# Nanobody mutations at the surface of a KTSC domain

The target was a KTSC domain-containing protein.

Target sequence: MADLYIKKLITAIENGKVRGFDEIKDINGENYLFEYAIKKENEKYNTYLFHIPENKMEIYEDYATEEFSEFSNIEDAFYYFKLQGVDIRKFAPIKRTLPF

Starting nanobody, numbered sequentially along the chain: EVQLVESGGGLVQPGGSLRLSCAASGRNFSFTPMAWYRQAPGKGRELVAGYNSIGEIHYADSVKGRFTISRDNAKNTLYLQMNSLRPEDTAVYYCAAADLEVRPGRRVTRVGAFYWGQGTLVTVSS

A model of the two together, with the target as the first chain:
Amino acid sequence: MADLYIKKLITAIENGKVRGFDEIKDINGENYLFEYAIKKENEKYNTYLFHIPENKMEIYEDYATEEFSEFSNIEDAFYYFKLQGVDIRKFAPIKRTLPF
Amino acid sequence: EVQLVESGGGLVQPGGSLRLSCAASGRNFSFTPMAWYRQAPGKGRELVAGYNSIGEIHYADSVKGRFTISRDNAKNTLYLQMNSLRPEDTAVYYCAAADLEVRPGRRVTRVGAFYWGQGTLVTVSS
């Protein structure tokens, strides 16, 4: 059954809105900050995934991992987030500037 | 030419077990995010279990405690051990891999190069 929230998410992305969220995960006793975002630009779906150990945020340039991907359809972008363990139902409007 | 080839599907009774394999070739997938998806008739493909870009394992809620993902990097092979199978686990199971390099810093991937295997059918029925 299609989720009404997912339909609204798709509509927002198709209209050029940026959607995403952050979360903190404990991985082997270490907290990591994850950031996720998606936008449609130039008829492509651009995805952003970022993670860093939380205790390295002040020197993020040496420890941050950023992944930028470009998909021709939104379904593949969603499959990619799901493959990464990202719950796309949490995607919401974001107010911070992202580097994509 | 990247290839993902699934095997190990079949017919099994409820409560039974199967082990799926996905043999990957064409490049080294040791640091590539990989996952198992499944597709039941009339439904979309859903995530079953996967490895993310830092090697963390995740499972769909419907399979936690019953399925175990693993991989053998020397053999470039992904596995899915399925225990306590239920009729609702009946689906074609697909191996998937994202064509991305994971490294510190910025990276841009052009086309969403998302590789799929051909699928292997798992039928759970009395």

None of these binders was made or assayed; all structures and binding effects are computed predictions.

## CDR3 and the neighboring loops

The first trial combined M34F, R107N and V111A, and with these in place the binder was predicted to roughly match the starting design, which was retained. Old and new residues alike only grazed the target: position 34 at target L83, 107 at target E66 and F68, and 111 at target E70.

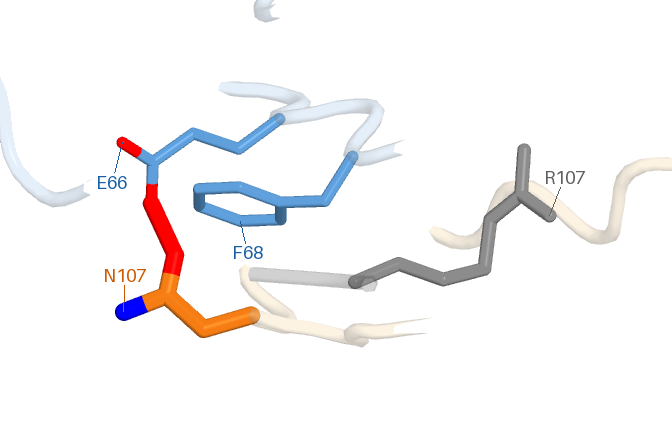
R107N near target E66 and F68, with the old side chain gray, the new one orange and target residues blue. Each close-up shows one of several predicted models, with close polar atoms joined by dashes; the text follows the consensus of the predictions, so the two can differ.

Introducing A35L, N52R and F114T greatly decreased predicted affinity, leaving no reliable pose. A35 had rested against target L83, N52 against target Q84, and F114 against target Y79, Y80 and L83. Enlarging two residues may have crowded this helix, while threonine removed an aromatic partner.

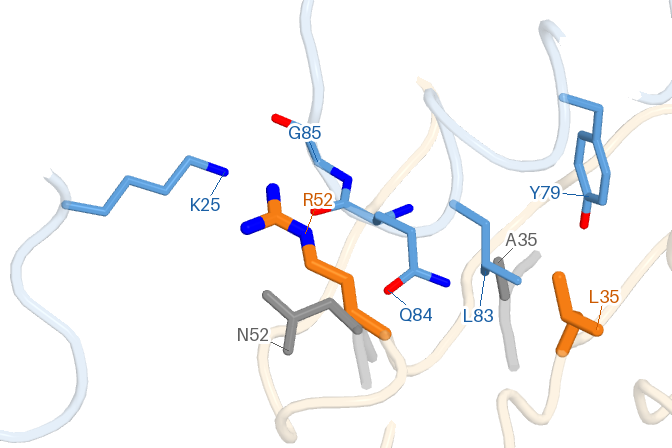
N52R and A35L with target Y79, L83 and Q84.

Binding was evaluated for L100T with R106L, which helped in the model. Position 100 lost its contact with target Y80, and S53 its hydrogen bond to target E67, but the backbone at 106 gained one to target T65. CDR3 may have settled better along the target strand, though neither mutation can be credited alone. This became the best design so far.

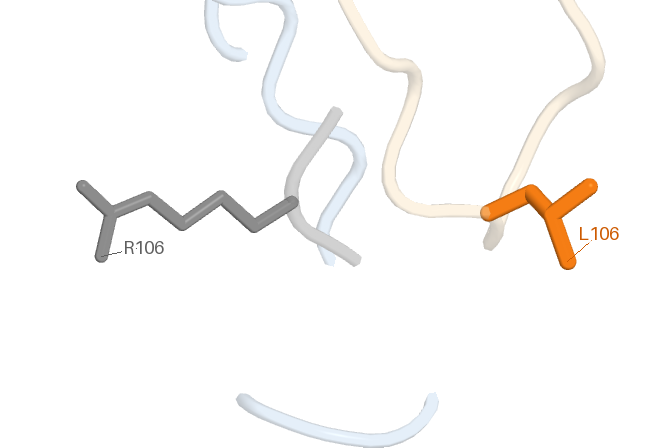
R106L, with no target residue close enough to be drawn.

Checked in silico, D99E with R107P looked like a downgrade. Position 99 made no lasting contact either way. R107 had formed a salt bridge with target E66 in the best design so far, and uncharged proline offered no replacement, a plausible cost here.

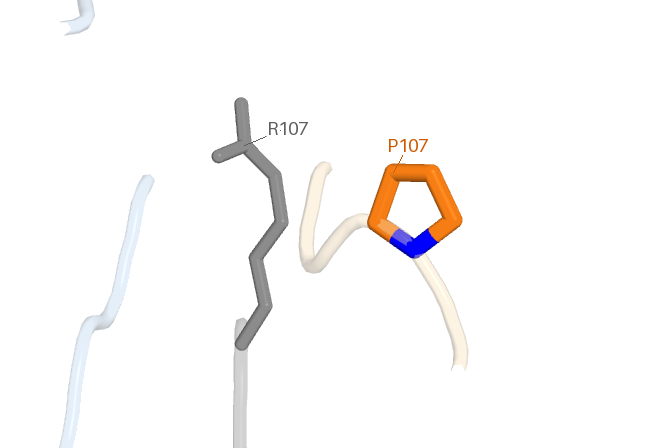
R107P, with the old binder laid onto the new pose.

With P33S, V108I and R110G in place, the binder was predicted to underperform the best design so far. Position 33 kept target L83 but lost Q84. The backbone hydrogen bond at 108 moved from target E66 to F68, while 110 lost its own to F68. Framework residues Y37 and L47 also shed helix contacts, suggesting a wider loosening.

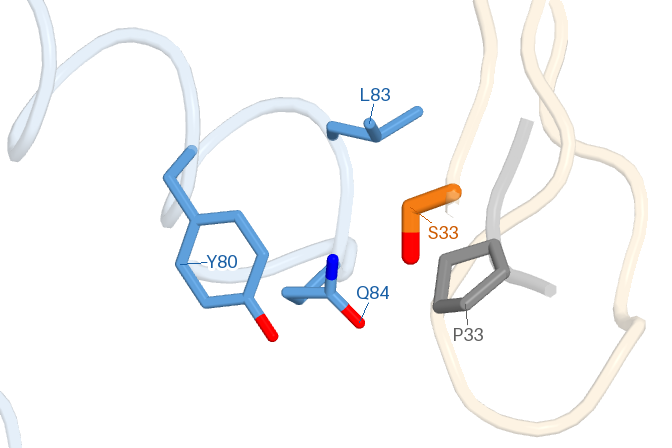
P33S with target Y80, L83 and Q84.

## CDR2 and the tip of CDR3

Introducing I54Y, E56Y and V108Y decreased computed affinity. Y54 lay against target H51 and T65, Y56 against target I27, and Y108 against target F68. These ring contacts apparently did not repay the loss of E56's salt bridge to target K25 and V108's backbone hydrogen bond to target E66.

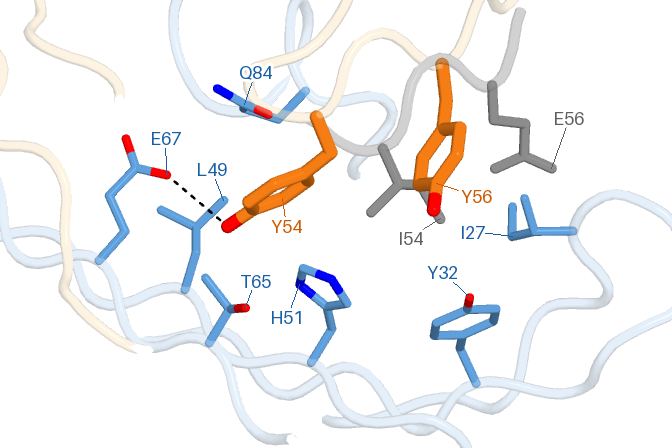
I54Y and E56Y with target I27, H51 and T65.

The next trial evaluated T100L with R107P, which hurt predicted binding. The restored leucine reached target E67 and Y80, and proline leaned on target F68. However, the salt bridge to target E66 disappeared and E56 drew away from target I27, perhaps outweighing those gains.

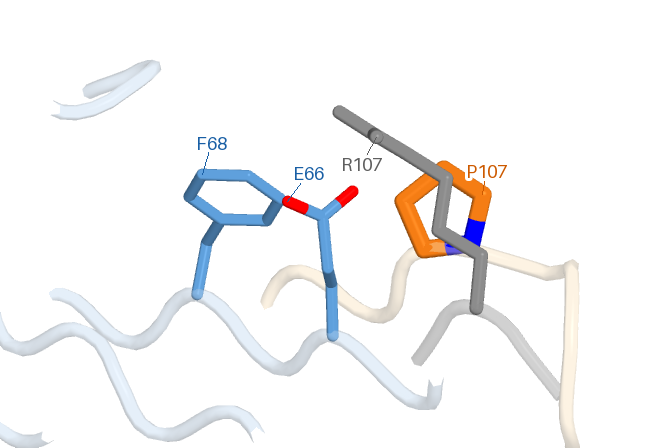
R107P with target E66 and F68.

In silico, H58Y, R107V and V111L together looked like a large downgrade. H58 had hydrogen-bonded to the target backbone at K82, L83 and G85, where the helix ends. The longer tyrosine touched that region without those bonds, possibly a poorer fit. The salt bridge from 107 to target E66 and the packing of 111 against target Y80 also went.

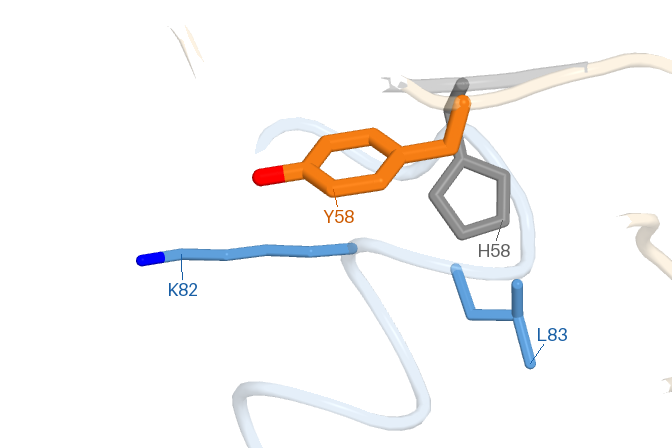
H58Y with target K82 and L83.

With I54R and H58D in place, the binder was predicted to fall far below the best design so far and could not be placed confidently. Arginine brought charge where I54 had nestled against target I27 and H51. Aspartate may have been repelled by the exposed carbonyl oxygens at the helix end.

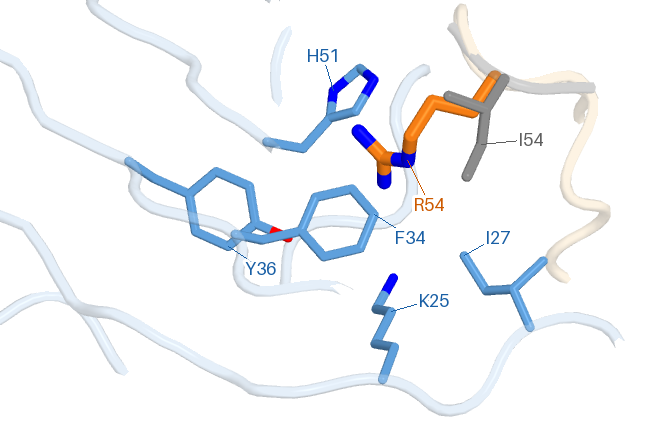
I54R laid onto the earlier pose, with target K25, I27 and H51.

Introducing R103K, G105A and R107L lowered modelled affinity. Position 103 had little contact to lose, but 105 gave up a backbone hydrogen bond to target T65, perhaps because alanine permits fewer loop shapes than glycine. Position 107 traded its salt bridge with target E66 for nonpolar contact with target F68.

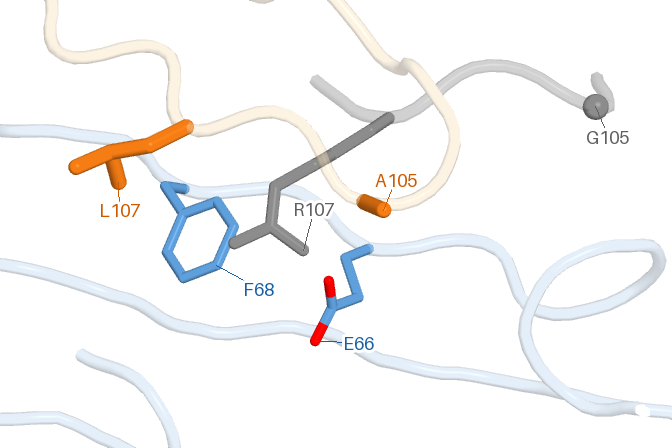
R107L and G105A with target E66 and F68.

Binding was evaluated for E56Q with R110H, which neither helped nor hurt appreciably in the prediction and were not kept. Q56 stayed against target I27 but lost the salt bridge to target K25. H110 kept the backbone bond to target F68, added one to E70 and touched S69. Fuller strand pairing may have offset the lost charge pair.

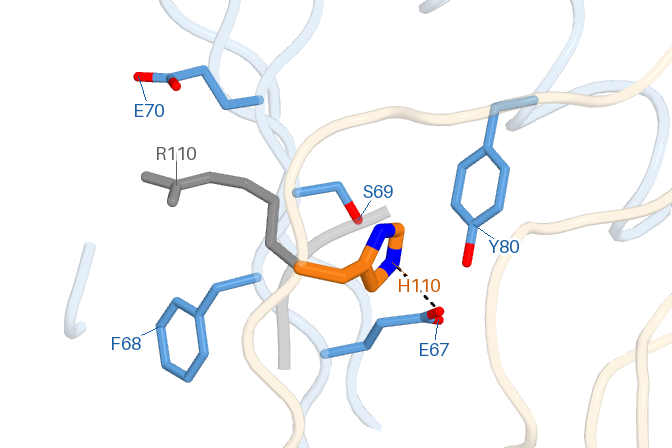
R110H with target F68, S69 and E70.

## Between the target's helix and strand

Checked in silico, A98L, T100L and R107P looked like an upgrade, and all were carried into the best design so far. Because the latter two had fared worse as a pair, A98L made the difference in this combination. Like alanine, L98 met target Y80, but its larger hydrophobic side chain probably covered the ring better. L100 only brushed target S69, and P107 rested on target F68. The pose shifted: L47 and N52 replaced P33 and A35 against target L83, and R103 formed a salt bridge with target E70.

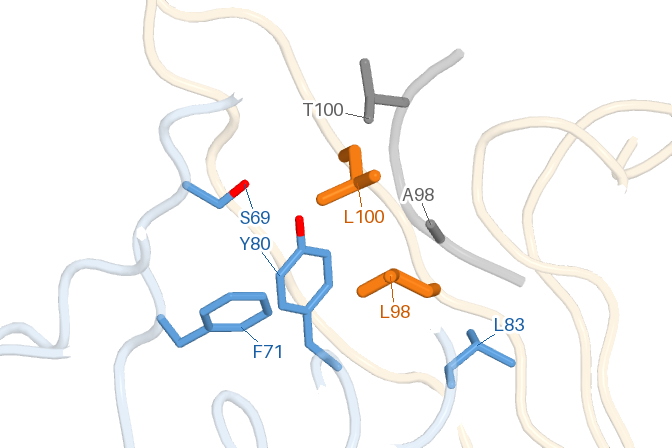
A98L and T100L with target S69, F71, Y80 and L83.

With Y51V, N52S and T109Y in place, the binder was predicted to trail this new design. Position 51 remained marginal, the shorter S52 kept target Q84 but lost L83, and position 109 left target S69. The pose moved, and salt bridges from R103 and R110 to target E70 and E67 broke, which may explain the decline.

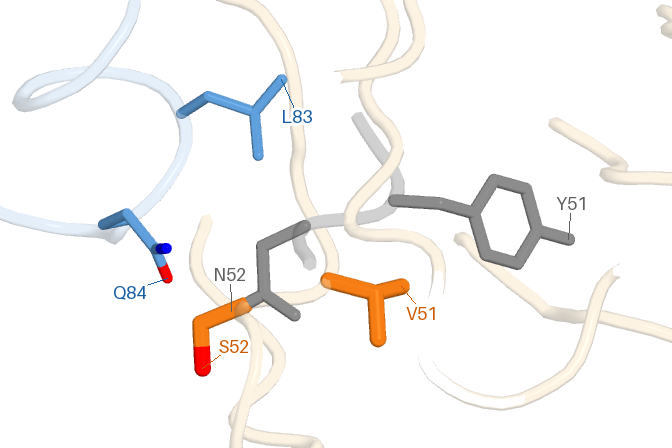
N52S and Y51V with target L83 and Q84.

## The base of CDR3 and the target's tyrosines

Introducing N52W, R110D and F114M sharply decreased predicted affinity, and no dependable pose emerged. Aspartate put a negative charge where R110 had paired with target E67, inviting repulsion. Tryptophan may have crowded target L83 and Q84, and methionine lacked the ring that F114 had set against target D76, Y79 and Y80.

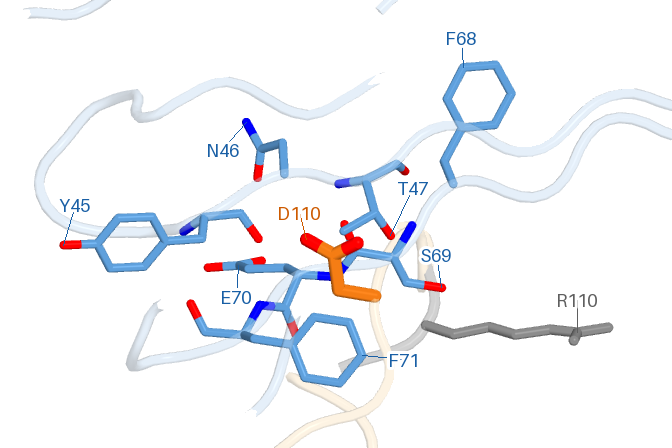
R110D laid onto the earlier pose, with target F68, S69 and E70.

Binding was evaluated for G50D, S53N and F114P, which hurt severely in the model and left the pose uncertain. G50 and S53 had only skimmed the target, although aspartate at 50 would bring charge close to the nonpolar target L83. Proline at 114 removed the aromatic ring and constrained the backbone, either of which could have contributed.

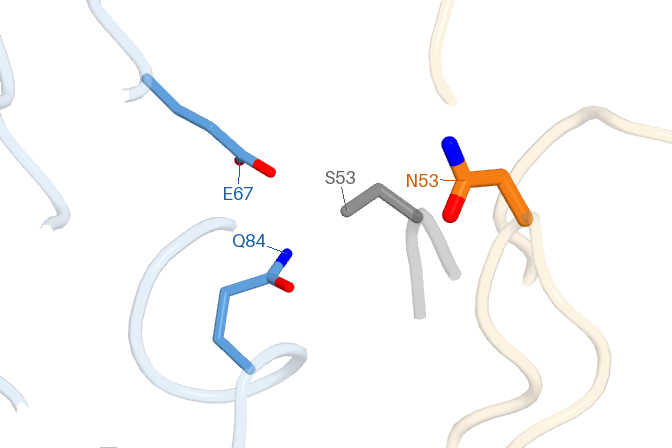
S53N laid onto the earlier pose, with target E67 and Q84.

In silico, R103Y with F114K looked like a major downgrade, again without a trustworthy pose. Tyrosine could not preserve R103's salt bridge to target E70, and a flexible, charged lysine was probably a poor substitute for phenylalanine beside target Y79 and Y80.

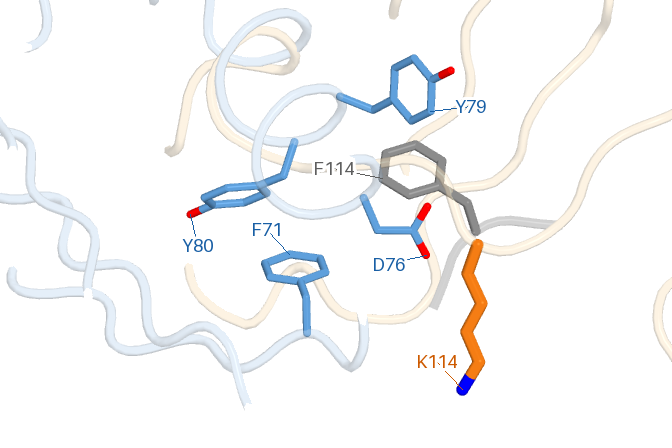
F114K laid onto the earlier pose, with target D76, Y79 and Y80.

With V108F and G112M in place, the binder was predicted to perform far worse than the best design so far. Position 108 still only grazed target F68. M112 kept the backbone hydrogen bond to target E70 and added contacts with target S69, F71 and Y80. The contacts do not explain the drop, though a side chain replacing glycine may have strained the loop.

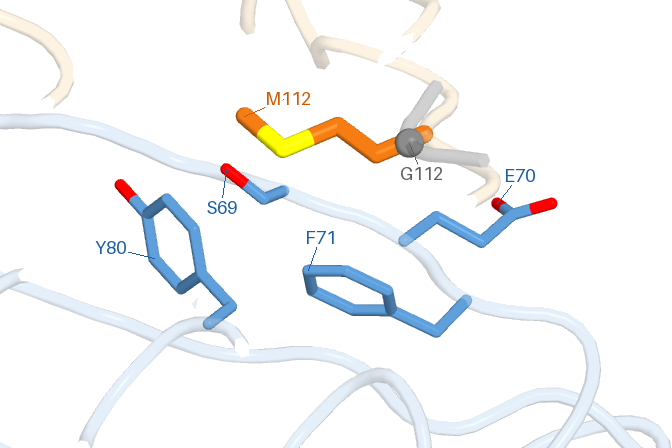
G112M with target S69, E70, F71 and Y80.

Introducing Y51V, T109R and F114Y greatly reduced computed affinity. Position 51 lost its faint contact, and 109 moved from target S69 to F68. Y114 additionally reached target F71 and L83 and hydrogen-bonded to the target backbone at D76 and Y80. Yet the pose shifted, lifting framework R45 and L47 off the helix, so local gains may have cost contact elsewhere.

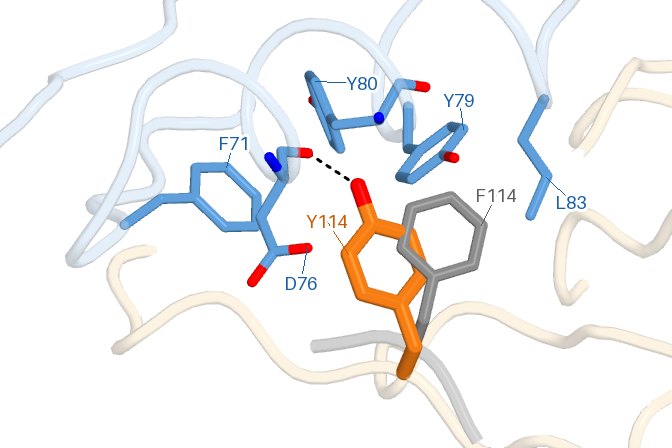
F114Y with target F71, D76, Y79, Y80 and L83.

Binding was evaluated for E56F with F114I, which was predicted to hurt substantially. F56 made fuller contact with target I27, but I114 lost target Y80 while keeping D76 and Y79. Y37's hydrogen bond and R45's contact with target Y79 also vanished. Branched isoleucine may not have fitted where the flat ring had.

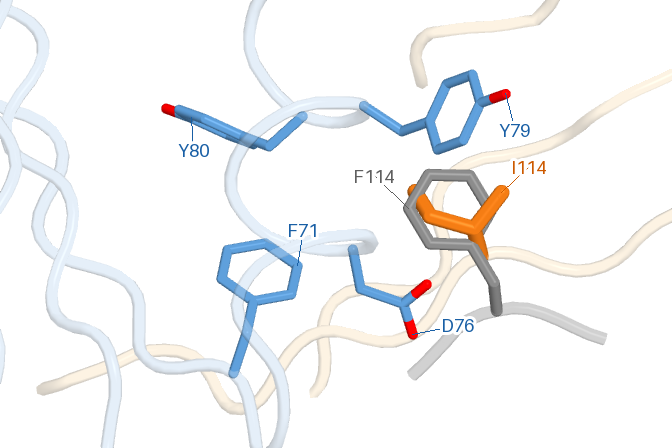
F114I with target F71, D76, Y79 and Y80.

## The whole interface

The best design overall carried A98L, R106L and R107P, with position 100 back to leucine. It was predicted to bind far better than the starting design, with moderate confidence in its modelled interface.

Final sequence: EVQLVESGGGLVQPGGSLRLSCAASGRNFSFTPMAWYRQAPGKGRELVAGYNSIGEIHYADSVKGRFTISRDNAKNTLYLQMNSLRPEDTAVYYCAALDLEVRPGLPVTRVGAFYWGQGTLVTVSS

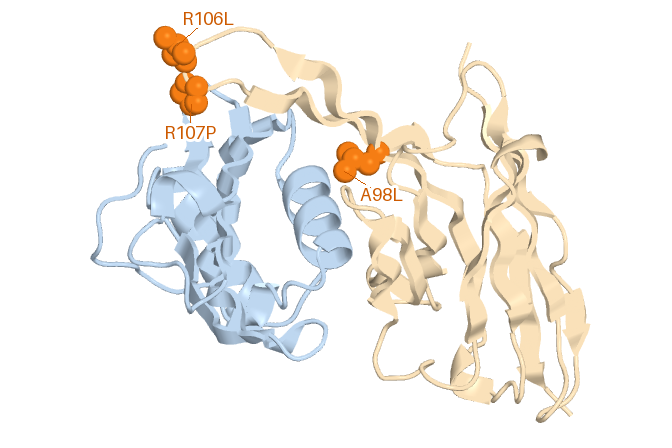
The final complex, with the target pale blue, the binder pale orange and side chains that differ from the start as orange spheres.

The predictions favored hydrophobic coverage of the target helix: leucine at binder position 98 against target Y80, and phenylalanine at 114 against target D76, Y79 and Y80. Around them, binder Y37, R45 and W116 met target Y79, L47 covered target K82 and L83, and E46 formed a salt bridge with target K82. Moderately sized polar residues, N52 and H58, suited the helix end.

Along the target's acidic strand, the favored design placed arginines at 103 and 110 opposite target E70 and E67, with backbone pairing through R110 and G112. L106 arrived as part of a favorable pair, and P107, against target F68, appeared in an improved design only alongside L98.

The predictions argued against replacing F114, N52 or H58, adding bulk at G112, or making position 110 acidic, although each of these was tried only with other mutations. Extra contacts at one residue were a poor guide; the favored binder engaged the helix and the strand together.